The target was a SAM domain-containing protein from Bdelloidea: MLTNQPNGSSRTPPESAPSTPSSSESCSESGKDLIKQLTVDDVKNWVGQTRFHDLAETWYQYNVNGKELLEISKTGHLTNGTLILSGYELVQFQVILNRFGFELELE

The starting nanobody, numbered sequentially along its chain, was: EVQLQASGGGLVQAGGSLRLSCAASRSIRRYLRHGWYRQAPGKQRELVASISVVNTPKYPDSVKGRFAISRDNAENTVYLQMNSLKPEDTAVYYCNTERNSDDDFWGQGTQVTVSS

Structure prediction before any mutation:
């Protein structure tokens, strides 16, 4: 796939040469497929490495697995309707989960 | 495709230690899960240790506290440290890596023999 993706050009790049994905960009289906395969134990460990670490034990008690991580990112709720995150915290969570998804895609 | 090379097996007396290595032909740091399995003659292959892409380890009760899985992403290598070895640990040990739940790769076995 040969597009203008390699925008780390040899000249001094303007704003987006160190183009970290913005908070509005979403990781691909491949990254989401890997996330949804995380177990409840995996999620507890991953959340514990993020700014949401104080929630790791609570999410463990709610049996939050990778599929539930994606549901929380989408709606703020578990699939059973329980509200987990809203407002600014939901946006912050979307950013870190999306970044994690992009990292899983890198090979 | 990734190729896995297991090594570090051998003969050791009960109570001793061994460290197994599983070297990958390419980067596997972002693969979903890495594991060690063992198979003794006449028995089914069993999980001995696994470590996920987010470094969550998992062990059966038979080895918990004695074995430790780890990985070195810079060397593309997964290790199994085996301590307090027992004759019951005698088996061929295999390493495995899963890119995802439906796509995995296996190394050839390395023999571990624990004498009493």

Nothing was measured in a lab, so every structure and outcome here is a computed prediction.

The first candidate carried D102N in CDR3, where Asp102 had no steady contact with the target. Predicted binding was about the same, and the starting design remained the parent. Asn102 found no partner either, which suggested that this charge mattered little.

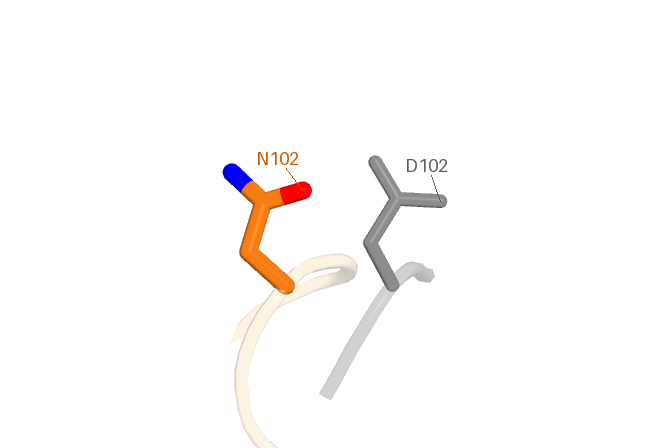
D102N is shown with the old side chain gray and the new one orange; target residues, blue in close-ups, are too distant to appear. Throughout, dashed lines are the polar contacts of just the one model drawn; some don't hold up in repeat predictions, and the text doesn't count them.

Next came V54P, R99G and S101D. In CDR2, Val54 lay against the target's Asp42, Trp46 and Phe100, and its backbone hydrogen-bonded to Asn45. In CDR3, Arg99 grazed target Leu34, while Ser101 hydrogen-bonded to target Gln37. The combination was predicted to weaken binding and could not be placed confidently. Proline lacks a backbone NH and may have distorted CDR2, though any of the three substitutions could have been responsible.

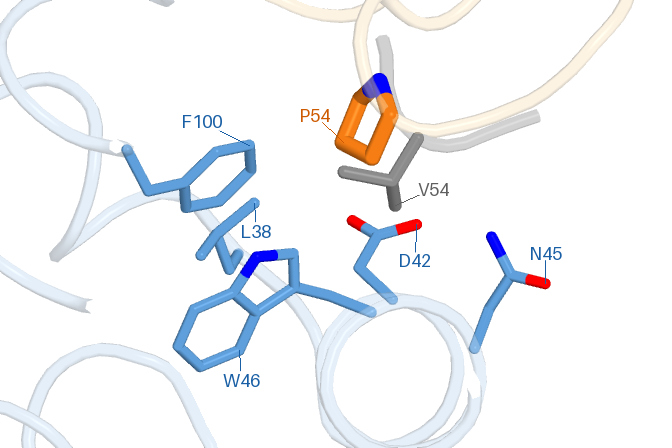
V54P is shown with target Leu38, Asp42, Asn45, Trp46 and Phe100.

R33Y replaced the CDR1 arginine that formed a salt bridge with target Asp42. This candidate was expected to be a weaker binder. No reliable pose emerged, plausibly because a neutral aromatic ring could not replace the charge pairing.

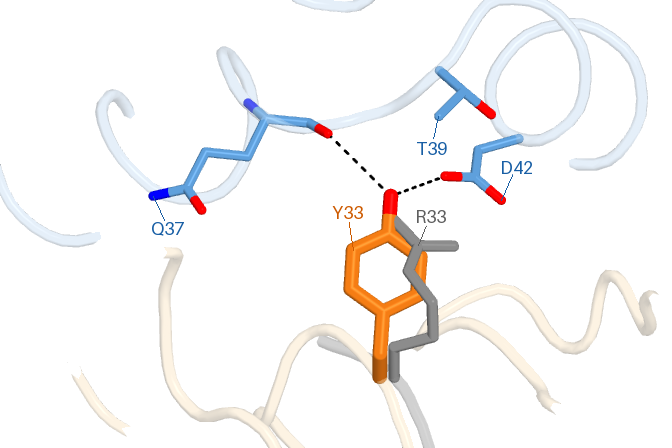
R33Y appears beside target Gln37, Thr39 and Asp42.

L32I, V54I and T56R were tried together. The binder's Leu32, in CDR1, rested on target Gln37, and Val54 sat against target Trp46 and Phe100. Thr56, in CDR2, touched target Asp41 and hydrogen-bonded to Asp42. The candidate was predicted to bind worse, with its position uncertain. Adding a positive charge near two aspartates was not enough, perhaps because the new side chains fitted poorly.

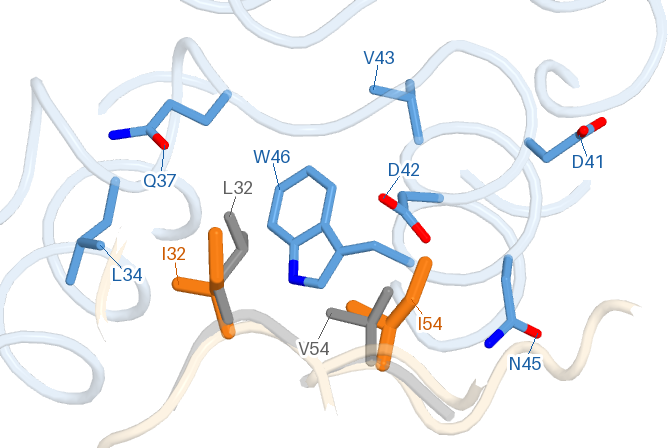
V54I and L32I are overlaid on the parent's pose, near target Leu34, Gln37, Asp42 and Trp46.

Another candidate combined L32N, V53M and R99E. In the parent, Leu32 met target Gln37, Val53 in CDR2 leaned on target Leu104, and Arg99 only brushed target Leu34. Weaker binding was predicted, and there was no dependable complex to inspect. Altered nonpolar packing and a charge reversal facing an acidic surface were both possible causes.

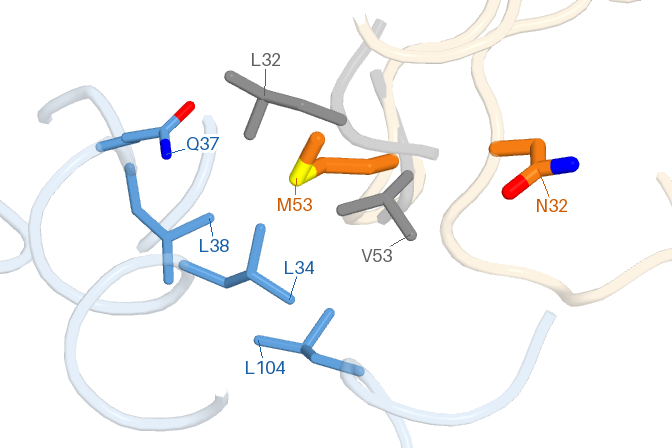
V53M and L32N are drawn with target Leu34, Gln37, Leu38 and Leu104.

L32N was then paired with S52N and V53T. Ser52 in CDR2 hydrogen-bonded to target Asp42, while the binder's Leu32 and Val53 touched target Gln37 and Leu104, respectively. This set was predicted to bind more weakly, and its contacts were unresolved. Making two nonpolar residues polar may have cost packing, or asparagine may have been too long to replace the serine.

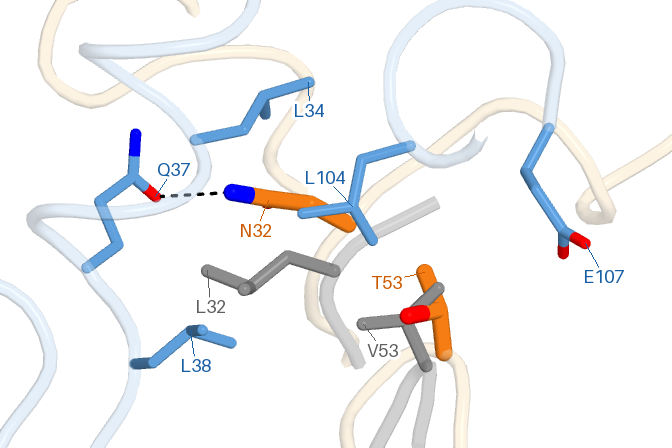
L32N and V53T appear with target Leu34, Gln37, Leu38, Leu104 and Glu107.

R30Y changed a CDR1 arginine that lay along the target's Glu103, Leu104 and Leu106 and hydrogen-bonded to the Glu103 backbone. It was predicted to bind about as well as the parent and was not kept. Tyr30 still touched target Glu103 and Leu106 but lacked the hydrogen bond, so neither that bond nor the charge seemed essential.

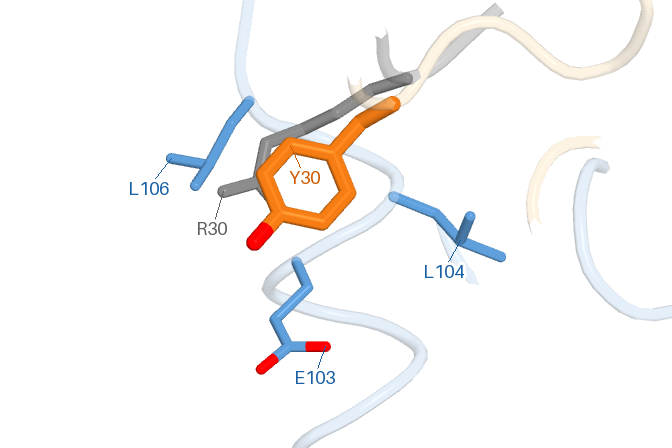
R30Y is shown against target Glu103, Leu104 and Leu106.

R33S put a small polar residue in place of the arginine paired with target Asp42. The substitution was predicted to weaken binding and left no trustworthy pose. Since serine and tyrosine both fared worse, the missing arginine looked a likelier explanation than excess bulk.

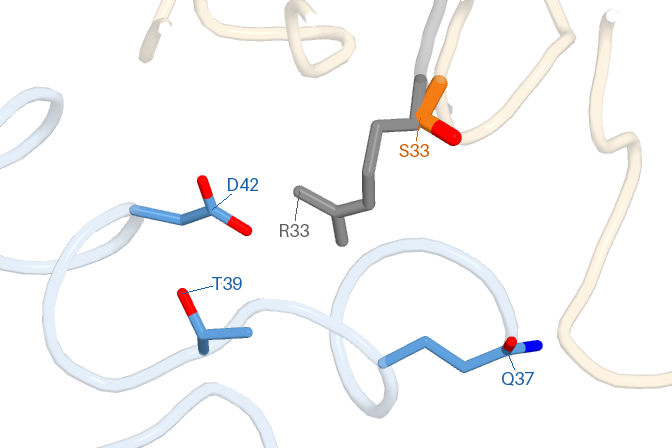
R33S is drawn near target Gln37, Thr39 and Asp42.

S27R, Y31N and R99D altered the fringe of the interface. The CDR1 residues Ser27 and Tyr31 just reached target Glu107, as Arg99 did target Leu34. The result was expected to be a weaker binder, and its placement was unclear. Such faint contacts did not explain the outcome.

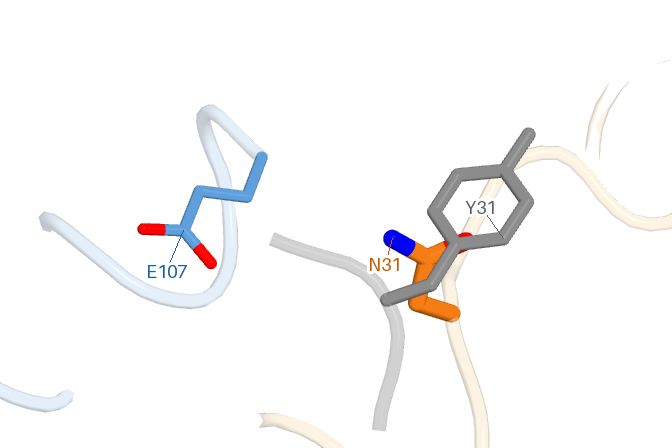
Y31N is shown beside target Glu107.

R33D reversed the charge on the binder's side of the salt bridge to target Asp42. It was predicted to bind worse, without settling into a credible pose. Repulsion between carboxylates may have contributed, but the loss of arginine was what Tyr, Ser and Asp had in common.

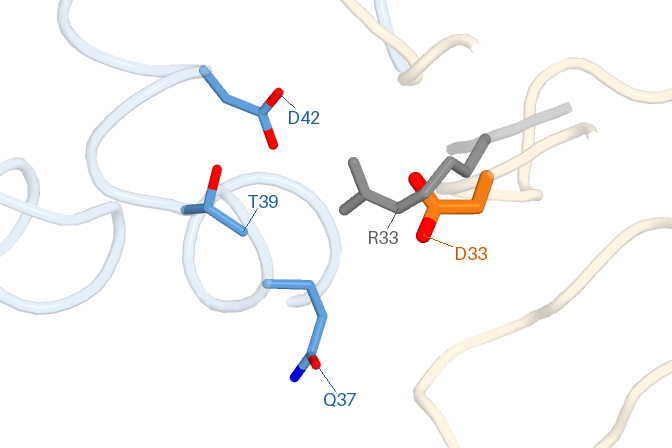
R33D appears with target Gln37, Thr39 and Asp42.

R30L placed a branched aliphatic side chain where arginine had contacted target Glu103, Leu104 and Leu106. Binding was predicted to weaken, and no new contacts could be assigned. Given that tyrosine was tolerated, this site may have preferred a flat group with some polarity.

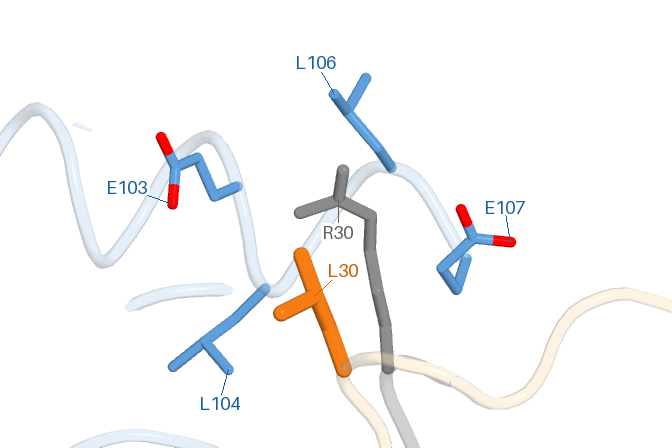
R30L is drawn with target Glu103, Leu104, Leu106 and Glu107.

R30H, S101P and D102N came as a set, changing the arginine beside target Glu103, the serine hydrogen-bonded to target Gln37, and an aspartate with no partner. This candidate was predicted to bind more tightly and became the parent. His30 rested on target Glu103 and Leu106, and Pro101 on target Gln37. Elsewhere, Arg33 gained a hydrogen bond to the target's Gln37 backbone, and the Val54 backbone gained one to target Gln49. Histidine fitted the apparent preference for flat, polar groups, and proline may have stiffened CDR3. D102N alone had changed little, but the gain could not be assigned to one substitution.

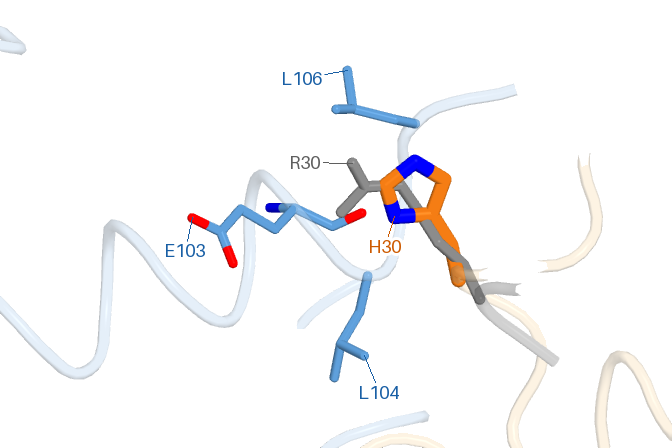
R30H is shown with target Glu103, Leu104 and Leu106.

D103L replaced the binder's Asp103, a CDR3 residue with no lasting target contact. It was predicted to strengthen binding and was carried forward. Leu103 made no steady contact either. However, Arg99 gained a hydrogen bond to the backbone of target Leu104, while Val54 lost its bond to target Gln49. The benefit was probably indirect, through a shift in the loop or less negative charge near an acidic target.

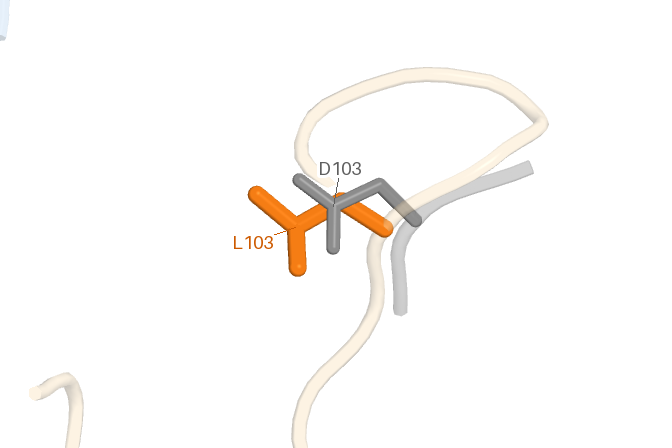
D103L is shown with no target residue close enough to draw.

R99P replaced an arginine that by now hydrogen-bonded to the backbone of target Leu104, Glu105 and Leu106. The candidate was predicted to bind far worse, and no convincing complex formed. Proline cannot donate hydrogen bonds to backbone carbonyls as arginine can, and it may also have bent CDR3.

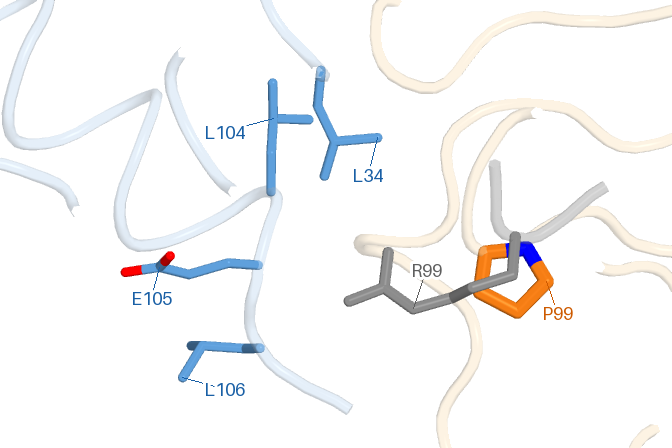
R99P appears near target Leu34, Leu104, Glu105 and Leu106.

R26K, V53F and V54N followed. In this parent, Arg26 of CDR1 formed a salt bridge with target Glu107, Val53 touched target Leu104, and Val54 sat against target Asp42, Trp46 and Phe100. A much weaker binder was expected, with no reliable pose. Lysine preserved the charge, so a bulky residue at 53 or a polar one at 54 seemed the likelier cause, although neither was tested alone.

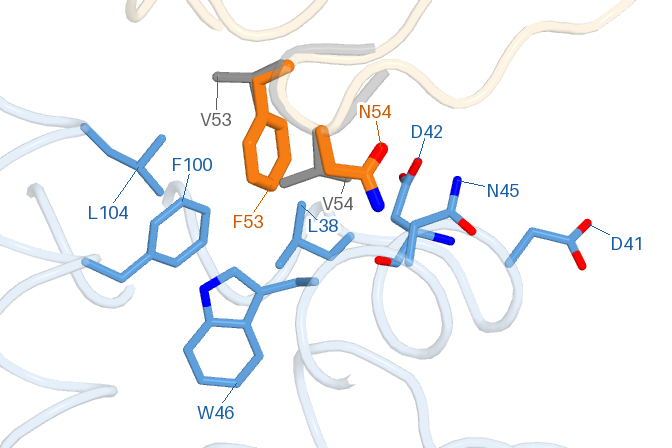
V54N and V53F are overlaid on the parent's pose, near target Asp42, Trp46, Phe100 and Leu104.

R26G, L32E and T56S changed the arginine paired with target Glu107, the leucine on target Gln37, and a threonine that touched target Asp41 and hydrogen-bonded to Asp42 and Asn45. Together they were predicted to weaken binding greatly, leaving the contacts undetermined. Removing a positive charge and adding a negative one probably suited this acidic surface poorly, and serine also lacked threonine's methyl group for packing.

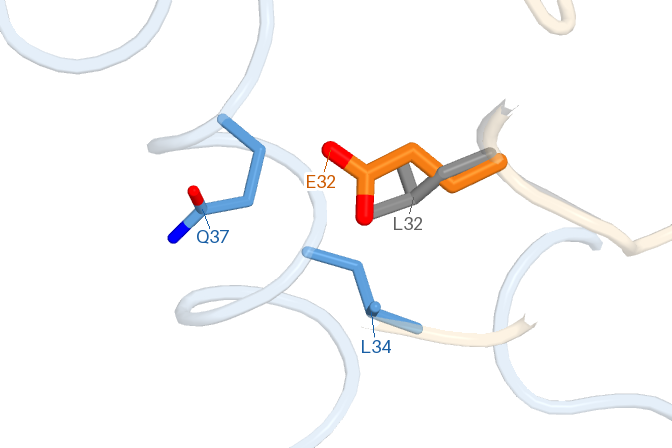
L32E is overlaid on the parent's pose beside target Leu34 and Gln37.

P57K changed a CDR2 proline that had no stable contact with the target. The candidate was predicted to bind better and became the parent. Lys57 found no steady partner, but neighbouring Lys58 gained a salt bridge with target Asp41, and the Val54 backbone regained its bond to target Gln49. Removing the proline may have let the loop adjust, perhaps helped by the added positive charge.

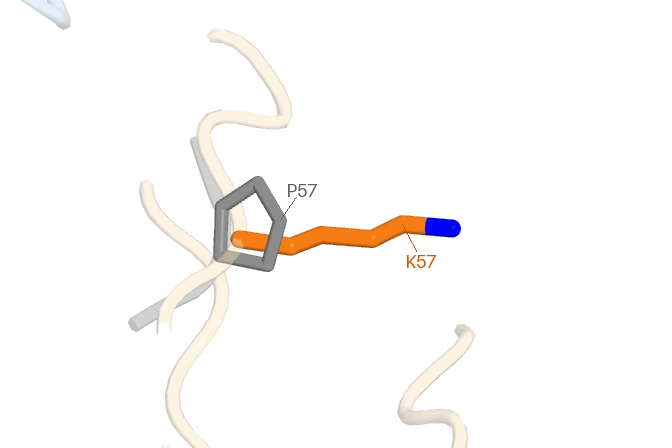
P57K is shown with no target residue within drawing range.

R33K, T56V and K58H all involved the target's Asp41 and Asp42. The binder's Arg33 paired with target Asp42 and bonded to the Gln37 backbone, Thr56 touched target Asp41 and hydrogen-bonded to Asp42, and Lys58 paired with target Asp41. This candidate was predicted to bind far more weakly and could not be positioned with confidence. The effects were not separable, but each substitution plausibly eroded the polar network: lysine bridges partners less readily than arginine, valine has no hydroxyl, and histidine is mostly neutral.

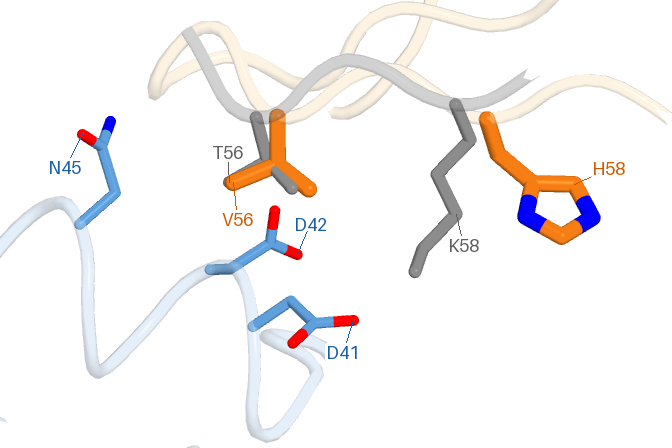
T56V and K58H are drawn with target Asp41, Asp42 and Asn45.

The best design overall carried R30H, P57K, S101P, D102N and D103L, and was predicted to bind far better than the start, with a confidently modelled interface: EVQLQASGGGLVQAGGSLRLSCAASRSIRHYLRHGWYRQAPGKQRELVASISVVNTKKYPDSVKGRFAISRDNAENTVYLQMNSLKPEDTAVYYCNTERNPNLDFWGQGTQVTVSS

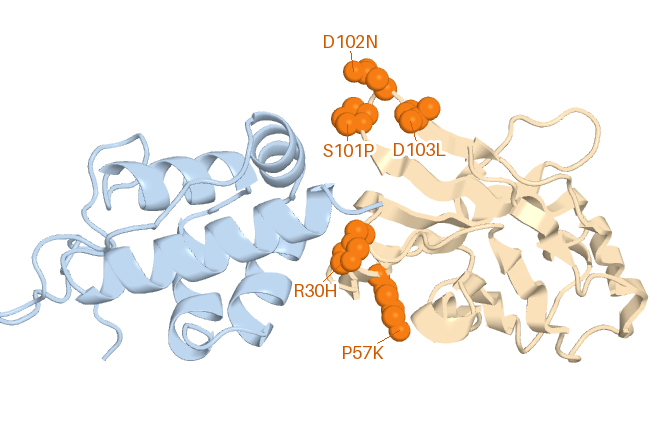
The whole final complex is shown with the target pale blue, the binder pale orange and the side chains that differ from the start as orange spheres.

The predictions favored a binder that met the target's helical Asp41 and Asp42 with positive charges and hydroxyls, supplied by Arg33, Lys58, Ser52 and Thr56. They also favored compact nonpolar residues at binder positions 53 and 54, against target Leu104, Trp46 and Phe100, with the binder's Leu32 and Pro101 covering target Gln37. Near the target's C-terminus, they favored binder Arg99 for hydrogen bonds to the target backbone and a flat, polar side chain at binder position 30, where histidine ultimately also bonded to the target's Glu103 backbone. Among these contacts, only positions 30, 33 and 99 were tested singly, so the other preferences were less certain.

Binder Lys57 and Leu103 improved predicted binding without steady contacts of their own, which made residues beside the interface worth varying. The changes to avoid were replacing Arg33, putting leucine at 30 or proline at 99 and, more tentatively, adding acidic residues or altering the size or polarity of the two CDR2 valines.